Minibinder variants against the replication-relaxation protein of Paenibacillus larvae

The target is a replication-relaxation protein from Paenibacillus larvae, and the sequence shown may be one domain of it. The binder is a 92-residue minibinder.

Target sequence: MIDRFGHICSTQLCRLLRNEMSYVTVYAALKRLRYLGLIEGQKIGSKLLLCIKPKGTKFMGSNLSPFTKAKIYDLNHLLLMNDCLLALKHAEDQRGKEFRFITERELRSRYIENFLTRAERKIPGNLKSIPERIPDFVVQDEFGDIAYEIELTQKSSKRYIKKLERYKGQCINGDYRLVRYICSTDRILDVVKVAASKASFPKEMLQFGTVKAVLQHGKN

Starting design: GLEKLSKKDFKKEVRRLMRKITKAAEDDDDEKAEAVLDELEALVIANGKDNEENVVADIELGLDDDDDEDTEARRRRRKLIRQVVRRLLSIN

Co-folded model of the target and the binder:
Amino acid sequence: MIDRFGHICSTQLCRLLRNEMSYVTVYAALKRLRYLGLIEGQKIGSKLLLCIKPKGTKFMGSNLSPFTKAKIYDLNHLLLMNDCLLALKHAEDQRGKEFRFITERELRSRYIENFLTRAERKIPGNLKSIPERIPDFVVQDEFGDIAYEIELTQKSSKRYIKKLERYKGQCINGDYRLVRYICSTDRILDVVKVAASKASFPKEMLQFGTVKAVLQHGKN
Amino acid sequence: GLEKLSKKDFKKEVRRLMRKITKAAEDDDDEKAEAVLDELEALVIANGKDNEENVVADIELGLDDDDDEDTEARRRRRKLIRQVVRRLLSIN
């Protein structure tokens, strides 16, 4: 799980695995994994942020692209993506449904493998543009894949339109059955709605929500 | 430091500390959860359990086992630890 997320706090990992092992088991095992040098922990306030180390990826034979630590200004967004994903999982768990997902780190690795040649991977601009071309995460159900965008800070209308036009093509091609924008504020939500109208996005393939509503729903 | 407890009192105190760790985690407080884990490990060591590396296995397999040197008990512990490590590190 740690390699799969790239960045995750100990409490988030506990909640992710709550139906599989006790919180005590998670904390005790994490302490041992840090001692063995397979993962690292960074204290941020009262939280412990976990990342896999090279020894850890070698130990488990990871086939994901090389892990790169996020810059500190990206951590709030990354941790929010994790919280939203966990809230969605908790809601599905309460309905007795299996919850399947693909993380941003997994989506990035697939993009590199499928769309970048070895020479293209050496050009930093090609790697830096990947976030604009992939969802924050994907949730999979029996009807298909749902792309999620978690909008913490407002972007330009041009950026929203460009990404929505890409999603529109992907929905028409059957890559995603649905795109969901989960916005931190109603203002951002309204901006994205206007951008979706300008992109002529089919209403039946696009949904909107707020971070507050998603996190509240998962508390059940 | 810590004195040995009766088998009943030891189990009671272990459960109390496990609930405290869970509460700290639910409050988004990893620091407190780890501090209580250290307290739990000290209690387990003081009451004659082998070492802190086995705390996970002892808790998950139950504290009712009287002999930790049983070949079947050791096999169960290794399997549990491997499953936990693979799950925490691995994809899927």
């Amino acid at each position: 799980m740690i390699d799969r997320f790239g960045h995750i706090c100990s409490t988030q990992l506990c909640r992710l695995l709550r139906n599989e092992m006790s919180y005590v088991t998670v904390y005790a095992a994490l302490k041992r994994l840090r001692y063995l040098g397979l993962i690292e922990g960074q204290k941020i306030g009262s939280k412990l942020l976990l990342c896999i180390k090279p020894k850890g990826t070698k130990f488990m034979g990871s086939n994901l692209s090389p892990f790169t630590k996020a810059k500190i200004y990206d951590l709030n967004h990354l941790l929010l993506m994790n919280d939203c994903l966990l809230a969605l999982k908790h809601a599905e768990d309460q309905r007795g449904k299996e919850f399947r997902f693909i993380t941003e780190r997994e989506l990035r690795s697939r993009y590199i493998e499928n769309f970048l040649t070895r020479a293209e991977r050496k050009i930093p601009g090609n790697l830096k543009s990947i976030p604009e071309r992939i969802p924050d995460f994907v949730v999979q159900d029996e009807f298909g894949d749902i792309a999620y965008e978690i909008e913490l800070t407002q972007k330009s209308s041009k950026r929203y339109i460009k990404k929505l036009e890409r999603y529109k093509g992907q929905c028409i091609n059957g890559d995603y059955r649905l795109v969901r924008y989960i916005c931190s504020t109603d203002r951002i939500l309204d901006v994205v709605k206007v951008a979706a109208s300008k992109a002529s996005f089919p209403k039946e393939m696009l949904q909107f929500g707020t971070v507050k509503a998603v996190l509240q729903h998962g508390k059940n | 430091g810590l004195e040995k407890l009766s088998k009943k009192d030891f189990k009671k105190e272990v459960r109390r500390l496990m609930r405290k760790i869970t509460k700290a985690a639910e409050d988004d407080d990893d620091e407190k959860a780890e501090a209580v884990l250290d307290e739990l490990e000290a209690l387990v060591i003081a009451n004659g359990k082998d070492n802190e590396e086995n705390v996970v296995a002892d808790i998950e397999l139950g504290l009712d086992d009287d002999d930790d040197e049983d070949t079947e008990a050791r096999r169960r512990r290794r399997k549990l630890i491997r499953q936990v490590v693979r799950r925490l590190l691995s994809i899927n």

All structures and binding effects on this page are computed, not measured, so none of them counts as an experimental finding.

Variant 1. Incorporating Glu41Pro into the starting design is predicted to boost affinity by a large margin, so proline is carried forward. Position 41 is in the binder's second helix, where glutamate forms a salt bridge with target Lys31. Proline has no charge to offer and only grazes that lysine. Elsewhere, binder Glu26 comes to rest against target Tyr23, Val56 shifts from Ala28 to Val24, and Leu88 adds a contact with Leu30, while the backbone hydrogen bond from Asp28 to Ser46 disappears. These small shifts do not clearly explain so large a gain, given that a salt bridge is lost.

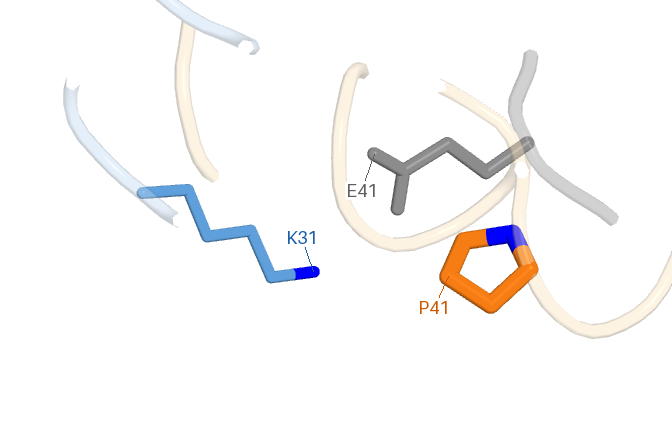
Glu41Pro beside target Lys31, with the old side chain in gray, the new one in orange and the target's residues in blue. These views use one predicted model apiece and draw its polar contacts as dashes; the text follows the consensus of the predictions, so the two can differ.

Variant 2. Scored: Leu37Asn with Glu52Val, on the working design that now has Pro41. Predicted verdict: a heavy loss, and neither replacement is kept. Leu37, in the second helix, lies against target Tyr27, Ala28 and Lys31. Glu52, in the third helix, forms a salt bridge with Lys31. The model finds no reliable placement for the altered binder, so there are no new contacts to read. Asparagine is polar where leucine is greasy, which may cost contact with Tyr27 and Ala28, but this pair cannot show which replacement does the harm.

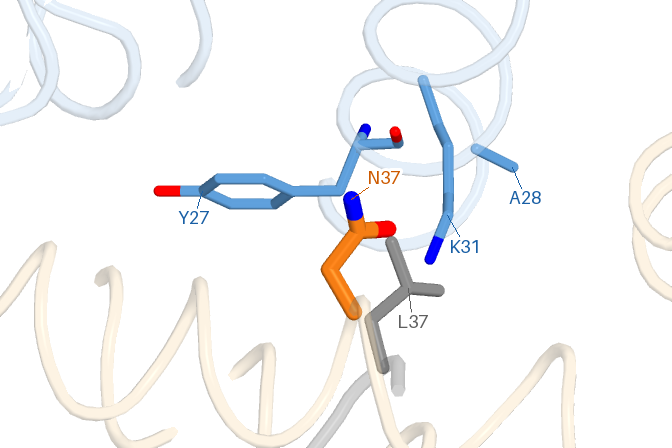
Leu37Asn with target residues Tyr27, Ala28 and Lys31.

Variant 3. What Lys23Ala and Glu52Val do together, basically, is boost predicted binding, by a plain margin. Both are carried forward. Lys23 is in the first helix and has no lasting contact with the target, and neither does the alanine that replaces it. At position 52 the salt bridge to target Lys31 is given up, and valine sits only at the edge of Ala28. Neighbouring Glu53 now rests against Ala28 as well. The contacts offer no firm reason for the gain, and the two replacements are not separated. The result does show that the Glu52 salt bridge can be dispensed with in this setting.

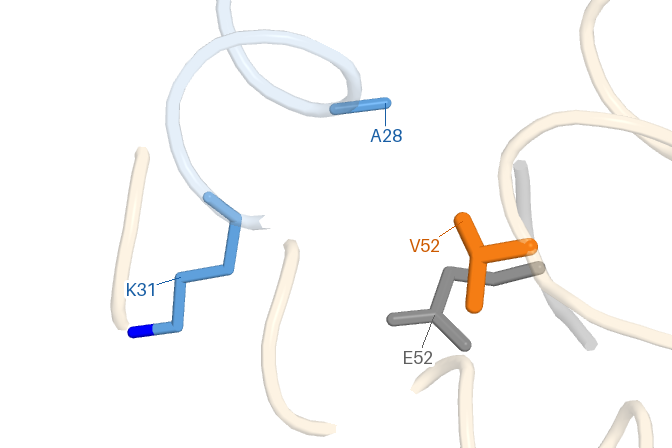
Glu52Val with target residues Ala28 and Lys31.

Variant 4. Entry type: variant. Change: Glu60Asp. Predicted verdict: strongly destabilizing for binding, so Glu60 stays. This residue is in the third helix, and in the working design its side chain hydrogen-bonds to target Ser22, in a loop. Aspartate carries the same charge on a side chain one carbon shorter. No dependable pose comes out for the variant, so the fate of the Ser22 bond is unknown, and the loss of one hydrogen bond would not obviously account for a drop of this size.

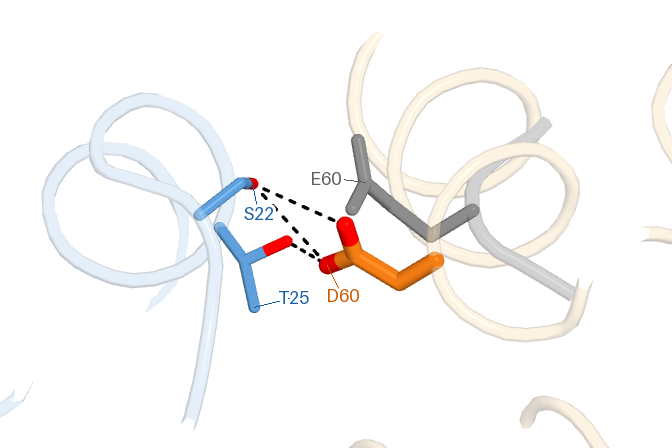
Glu60Asp with target residues Ser22 and Thr25.

Variant 5. Predicted affinity annotation (Leu37Asn, Glu60Asp): a steep decline from the working design, which stays unchanged. Before the change, Leu37 covers target Tyr27, Ala28 and Lys31, and Glu60 holds Ser22 by a hydrogen bond. Afterwards the model cannot place the binder with any certainty. Glu60Asp alone already gives a steep predicted drop on this same design, so the pair does not reveal how much asparagine adds.

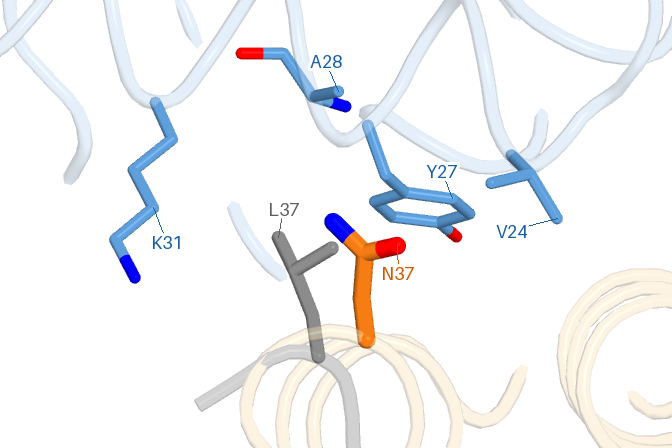
Leu37Asn with target residues Val24, Tyr27, Ala28 and Lys31.

Variant 6. Incorporating Glu60Asp, Glu69Asp and Val85His is predicted to reduce affinity severely, and all three are dropped. Glu60 provides the hydrogen bond to target Ser22. Glu69 is in a loop and has no steady contact with the target. Val85, in the fourth helix, nestles against target Leu33. The new arrangement is too uncertain to interpret. Glu60Asp is enough for a large predicted loss by itself here, so this variant says little about the other two replacements.

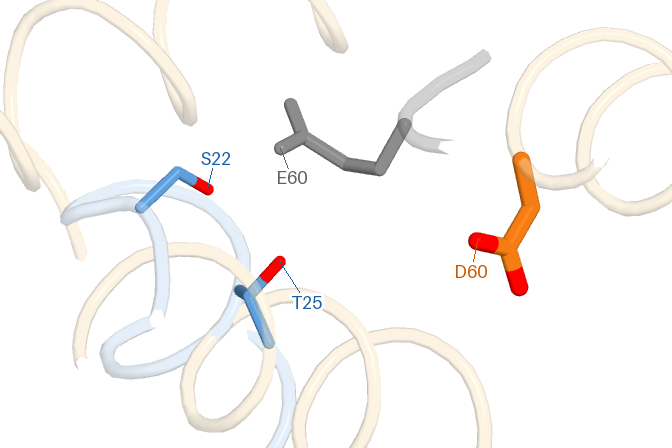
Glu60Asp, with the variant laid onto the earlier design's pose, near target residues Ser22 and Thr25.

Variant 7. Scored: Leu37Asn with Val85His. Predicted verdict: a large loss, with nothing carried forward. Both positions supply greasy contact in the working design, Leu37 to target Tyr27, Ala28 and Lys31, and Val85 to Leu33. Both newcomers are more polar, which probably suits these surfaces less well. The model again yields no pose worth trusting, and the blame cannot be divided between the two.

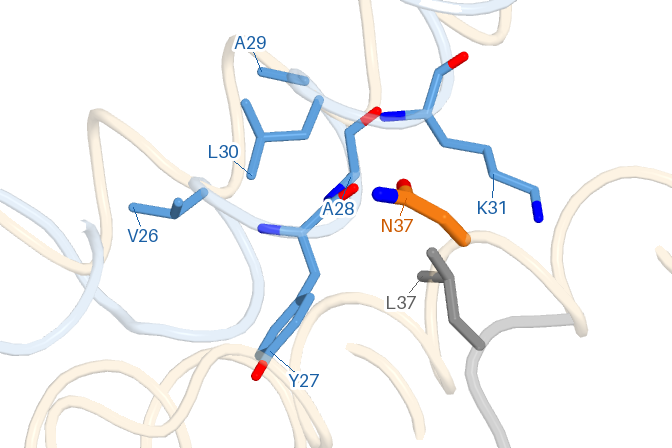
Leu37Asn, with the variant laid onto the earlier design's pose, near target residues Val26, Tyr27, Ala28, Ala29, Leu30 and Lys31.

Variant 8. What Lys11Arg does, basically, is leave predicted binding as it was. The working design keeps Lys11. This position is in the first helix, away from the target, and neither lysine nor arginine makes a lasting contact there. The replacement also keeps the positive charge, so a flat result is what one would expect.

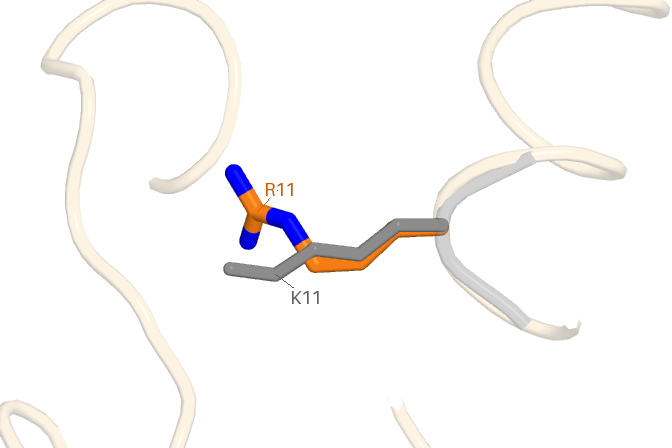
Lys11Arg, where no target residue is close enough to be drawn.

Variant 9. Entry type: variant. Change: Pro41Asp, Glu69Asp and Leu80Phe. Predicted verdict: stabilizing for binding, by a plain margin, and all three are carried forward. Pro41 has no steady contact in the working design, whereas Asp41 forms a salt bridge with target Lys31. Leu80, in the fourth helix, does not touch the target, but phenylalanine reaches Thr25 and rests against it. Position 69 makes no contact before or after. The new salt bridge and the larger side chain at position 80 are both plausible contributors, though the three replacements are never tested apart.

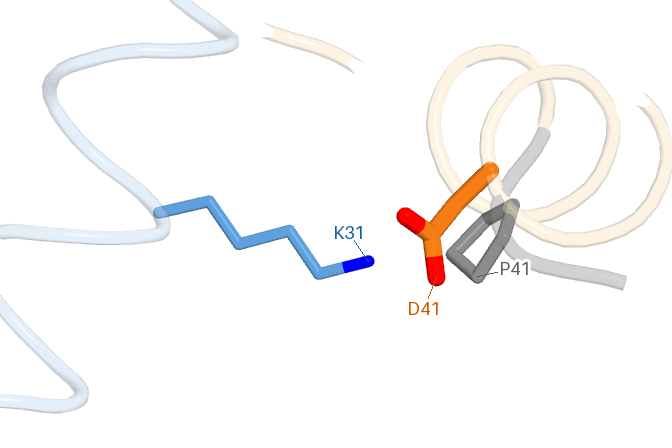
Pro41Asp beside target Lys31.

Variant 10. Predicted affinity annotation (Val36Tyr, Glu60Asp): no real departure from the working design, which stays as it is. Val36 is in the second helix without a steady target contact, and tyrosine finds none either. At position 60, glutamate's hydrogen bond to target Ser22 gives way to aspartate bonding both Ser22 and Thr25. Aspartate is therefore tolerated here, unlike in variant 4, where it was tried alone on an earlier design. The contacts do not say whether Tyr36 or the changed background makes the difference.

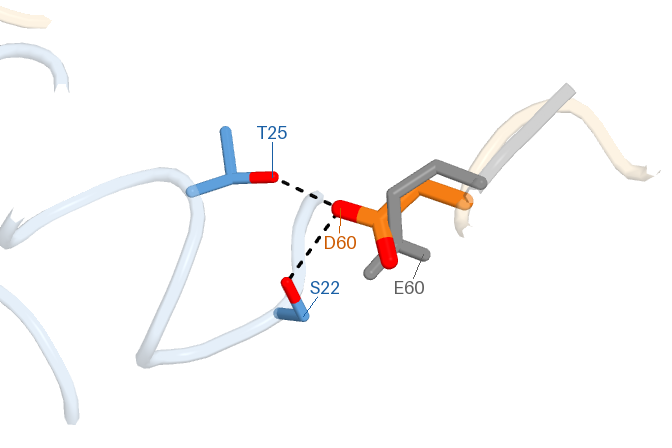
Glu60Asp with target residues Ser22 and Thr25.

Variant 11. Incorporating Val85His alone is predicted to reduce affinity sharply, so valine remains. Val85 lies on the fourth helix against target Leu33, a purely greasy contact. With histidine, the model no longer gives a placement that can be relied on. The likely reason is polarity: histidine's ring is a poorer match for leucine than valine's small hydrocarbon side chain. Here the large loss belongs to this one replacement.

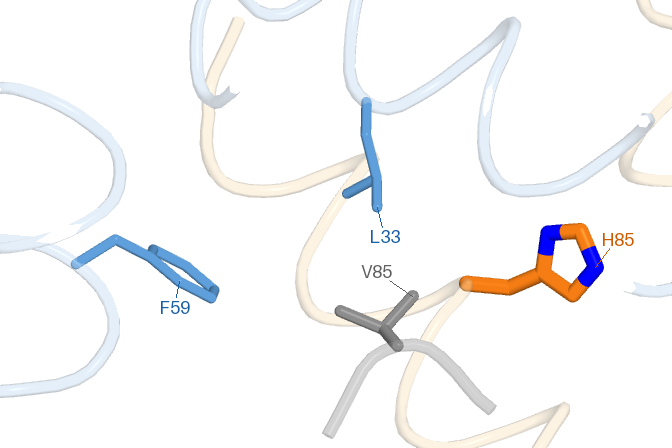
Val85His, with the variant laid onto the earlier design's pose, near target residues Leu33 and Phe59.

Variant 12. Scored: Glu60Asp, Val85His and Ser90Gly. Predicted verdict: a large loss, and the working design stands. This time the new contacts can be read. Asp60 hydrogen-bonds to target Thr25 in place of Ser22, and His85 leaves Leu33 to sit against Thr25. Ser90, in the loop at the binder's end, loses its backbone-to-backbone hydrogen bond with target Met1 when it becomes glycine. Two neighbours suffer as well: Glu53 loses its salt bridge with Arg32, and Ile91 its contact with Arg4. Val85His alone already brings a large predicted loss, so the shares of the other two remain open.

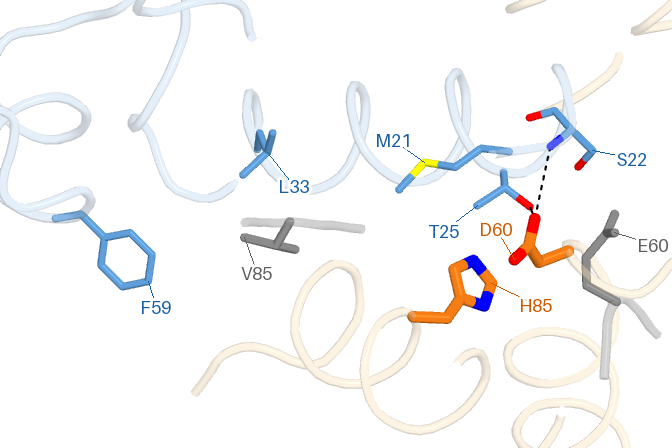
Glu60Asp and Val85His with target residues Met21, Ser22, Thr25, Leu33 and Phe59.

Variant 13. What Leu37Asn does on its own, basically, is reduce predicted binding, by a plain margin. Leucine is kept. It touches target Tyr27, Ala28 and Lys31, while asparagine keeps only Tyr27. Binder Asp30 gains a side-chain hydrogen bond to the backbone of Ser10, but Leu88 loses its contact with Ala29. The shorter, polar asparagine probably covers less of the target's greasy surface, and the extra hydrogen bond does not make up for it in the prediction.

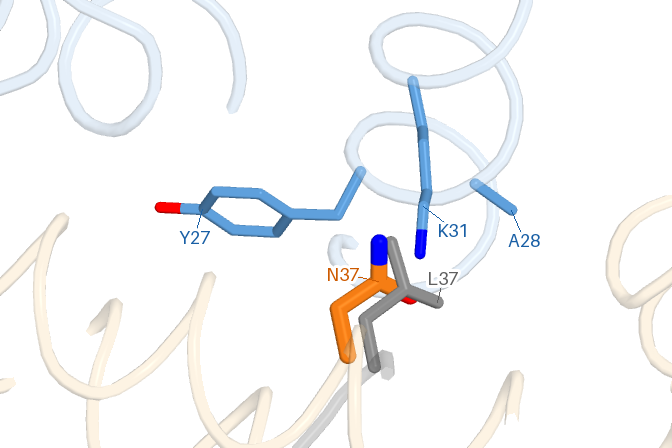
Leu37Asn with target residues Tyr27, Ala28 and Lys31.

Variant 14. Entry type: variant. Change: Asp28Asn, Ala33Tyr and Leu88Phe. Predicted verdict: strongly destabilizing for binding, and none is kept. Asp28, in a loop, hydrogen-bonds to target Thr11 and forms salt bridges with Arg15 and Lys47. Ala33, in the second helix, fits against Tyr27. Leu88, in the fourth helix, touches Leu13, Ala29, Leu30 and Leu33, and its backbone bonds to those of Met1 and Ile2. The altered binder has no trustworthy pose. Asparagine is uncharged and cannot replace the two salt bridges, which may be part of the loss, but the replacements are not separated.

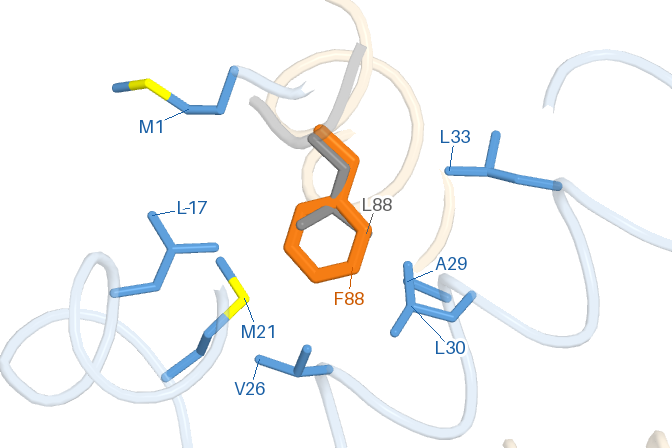
Leu88Phe with target residues Met1, Leu17, Met21, Val26, Ala29, Leu30 and Leu33.

Variant 15. Predicted affinity annotation (Ile91Val): no departure from the working design, which keeps isoleucine. Residue 91 is in the loop at the binder's end, against target Arg4 and Leu64, and valine holds both contacts. Leu88 loses its touch on Ala29, with no visible effect on the prediction. Valine is only one carbon smaller and just as greasy, which probably explains why little changes.

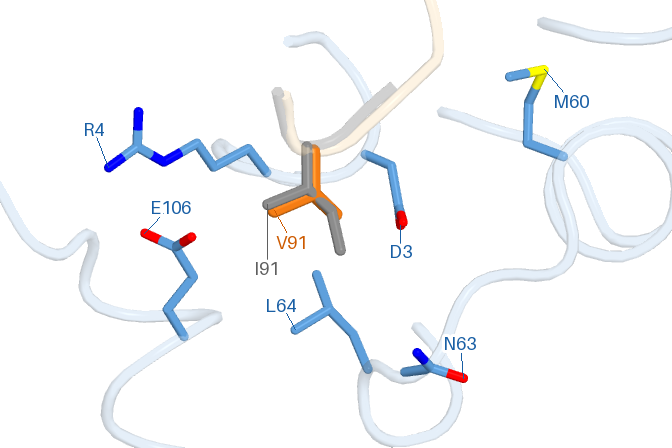
Ile91Val with target residues Asp3, Arg4, Met60, Asn63, Leu64 and Glu106.

Variant 16. Incorporating Ala25Gln, Leu37Lys and Arg87Ala is predicted to reduce affinity by a large margin, and all three are dropped. Ala25, in the first helix, sits against target Tyr23 and Tyr27. Leu37 covers Tyr27, Ala28 and Lys31. Arg87, in the fourth helix, pairs with Glu20 in a salt bridge, lies along Met1, Leu17 and Met21, and bonds to Met1 through its backbone. No reliable pose emerges for the variant. Alanine cannot form the salt bridge to Glu20, a likely cost, but the three replacements cannot be told apart.

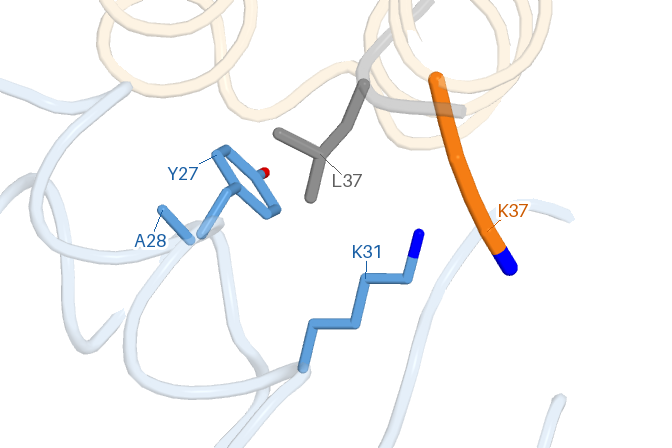
Leu37Lys, with the variant laid onto the earlier design's pose, near target residues Tyr27, Ala28 and Lys31.

The best design overall is the one reached in variant 9. It differs from the start by Lys23Ala, Glu41Asp, Glu52Val, Glu69Asp and Leu80Phe, and is predicted to bind far better, with a confidently modelled interface.

Final design: GLEKLSKKDFKKEVRRLMRKITAAAEDDDDEKAEAVLDELDALVIANGKDNVENVVADIELGLDDDDDDDTEARRRRRKFIRQVVRRLLSIN

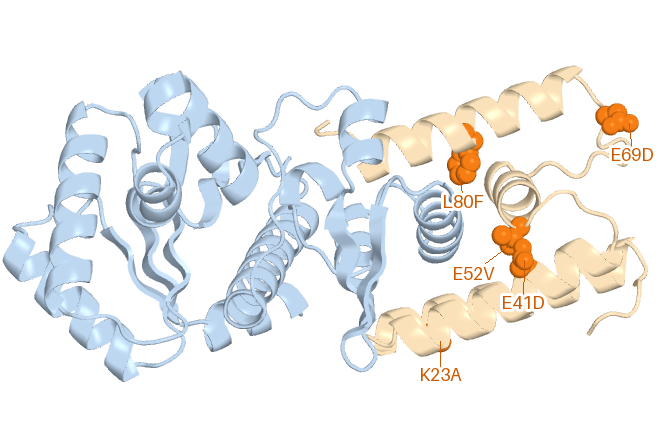
The whole final complex, with the target in pale blue, the binder in pale orange and the side chains that differ from the start as orange spheres.

What this target wants from a binder, as far as the predictions go, is a greasy core with charges matched around it. The core is built by binder Met18, Ile21, Ala25, Ala33 and Leu37 over target Tyr23, Val24, Tyr27 and Ala28, and by Val85, Leu88 and Leu89 around Leu33. The predictions favor keeping leucine at 37 and valine at 85, since asparagine and histidine there each lose ground when tried alone. At 91, isoleucine and valine serve equally well.

Around the core, the target's positive residues call for acids: Asp28 for Arg15 and Lys47, Glu34 for Arg34, Asp38 and Asp41 for Lys31, and Glu53 for Arg32. Arg87 answers the target's Glu20. Losing the charge at 28 or 87 coincides with large predicted losses, though always alongside other replacements. Not every salt bridge matters equally: the predictions improve when Glu41 becomes proline, and again when aspartate arrives there in company. Position 60 needs a hydrogen-bonding acid near Ser22 and Thr25. Glutamate is the safer choice, since aspartate holds up in only one setting.

The predictions advise against polar side chains facing Leu33 or the Tyr27 and Ala28 patch, and against changing several contact residues at once. Positions without target contact, such as 11, leave more freedom.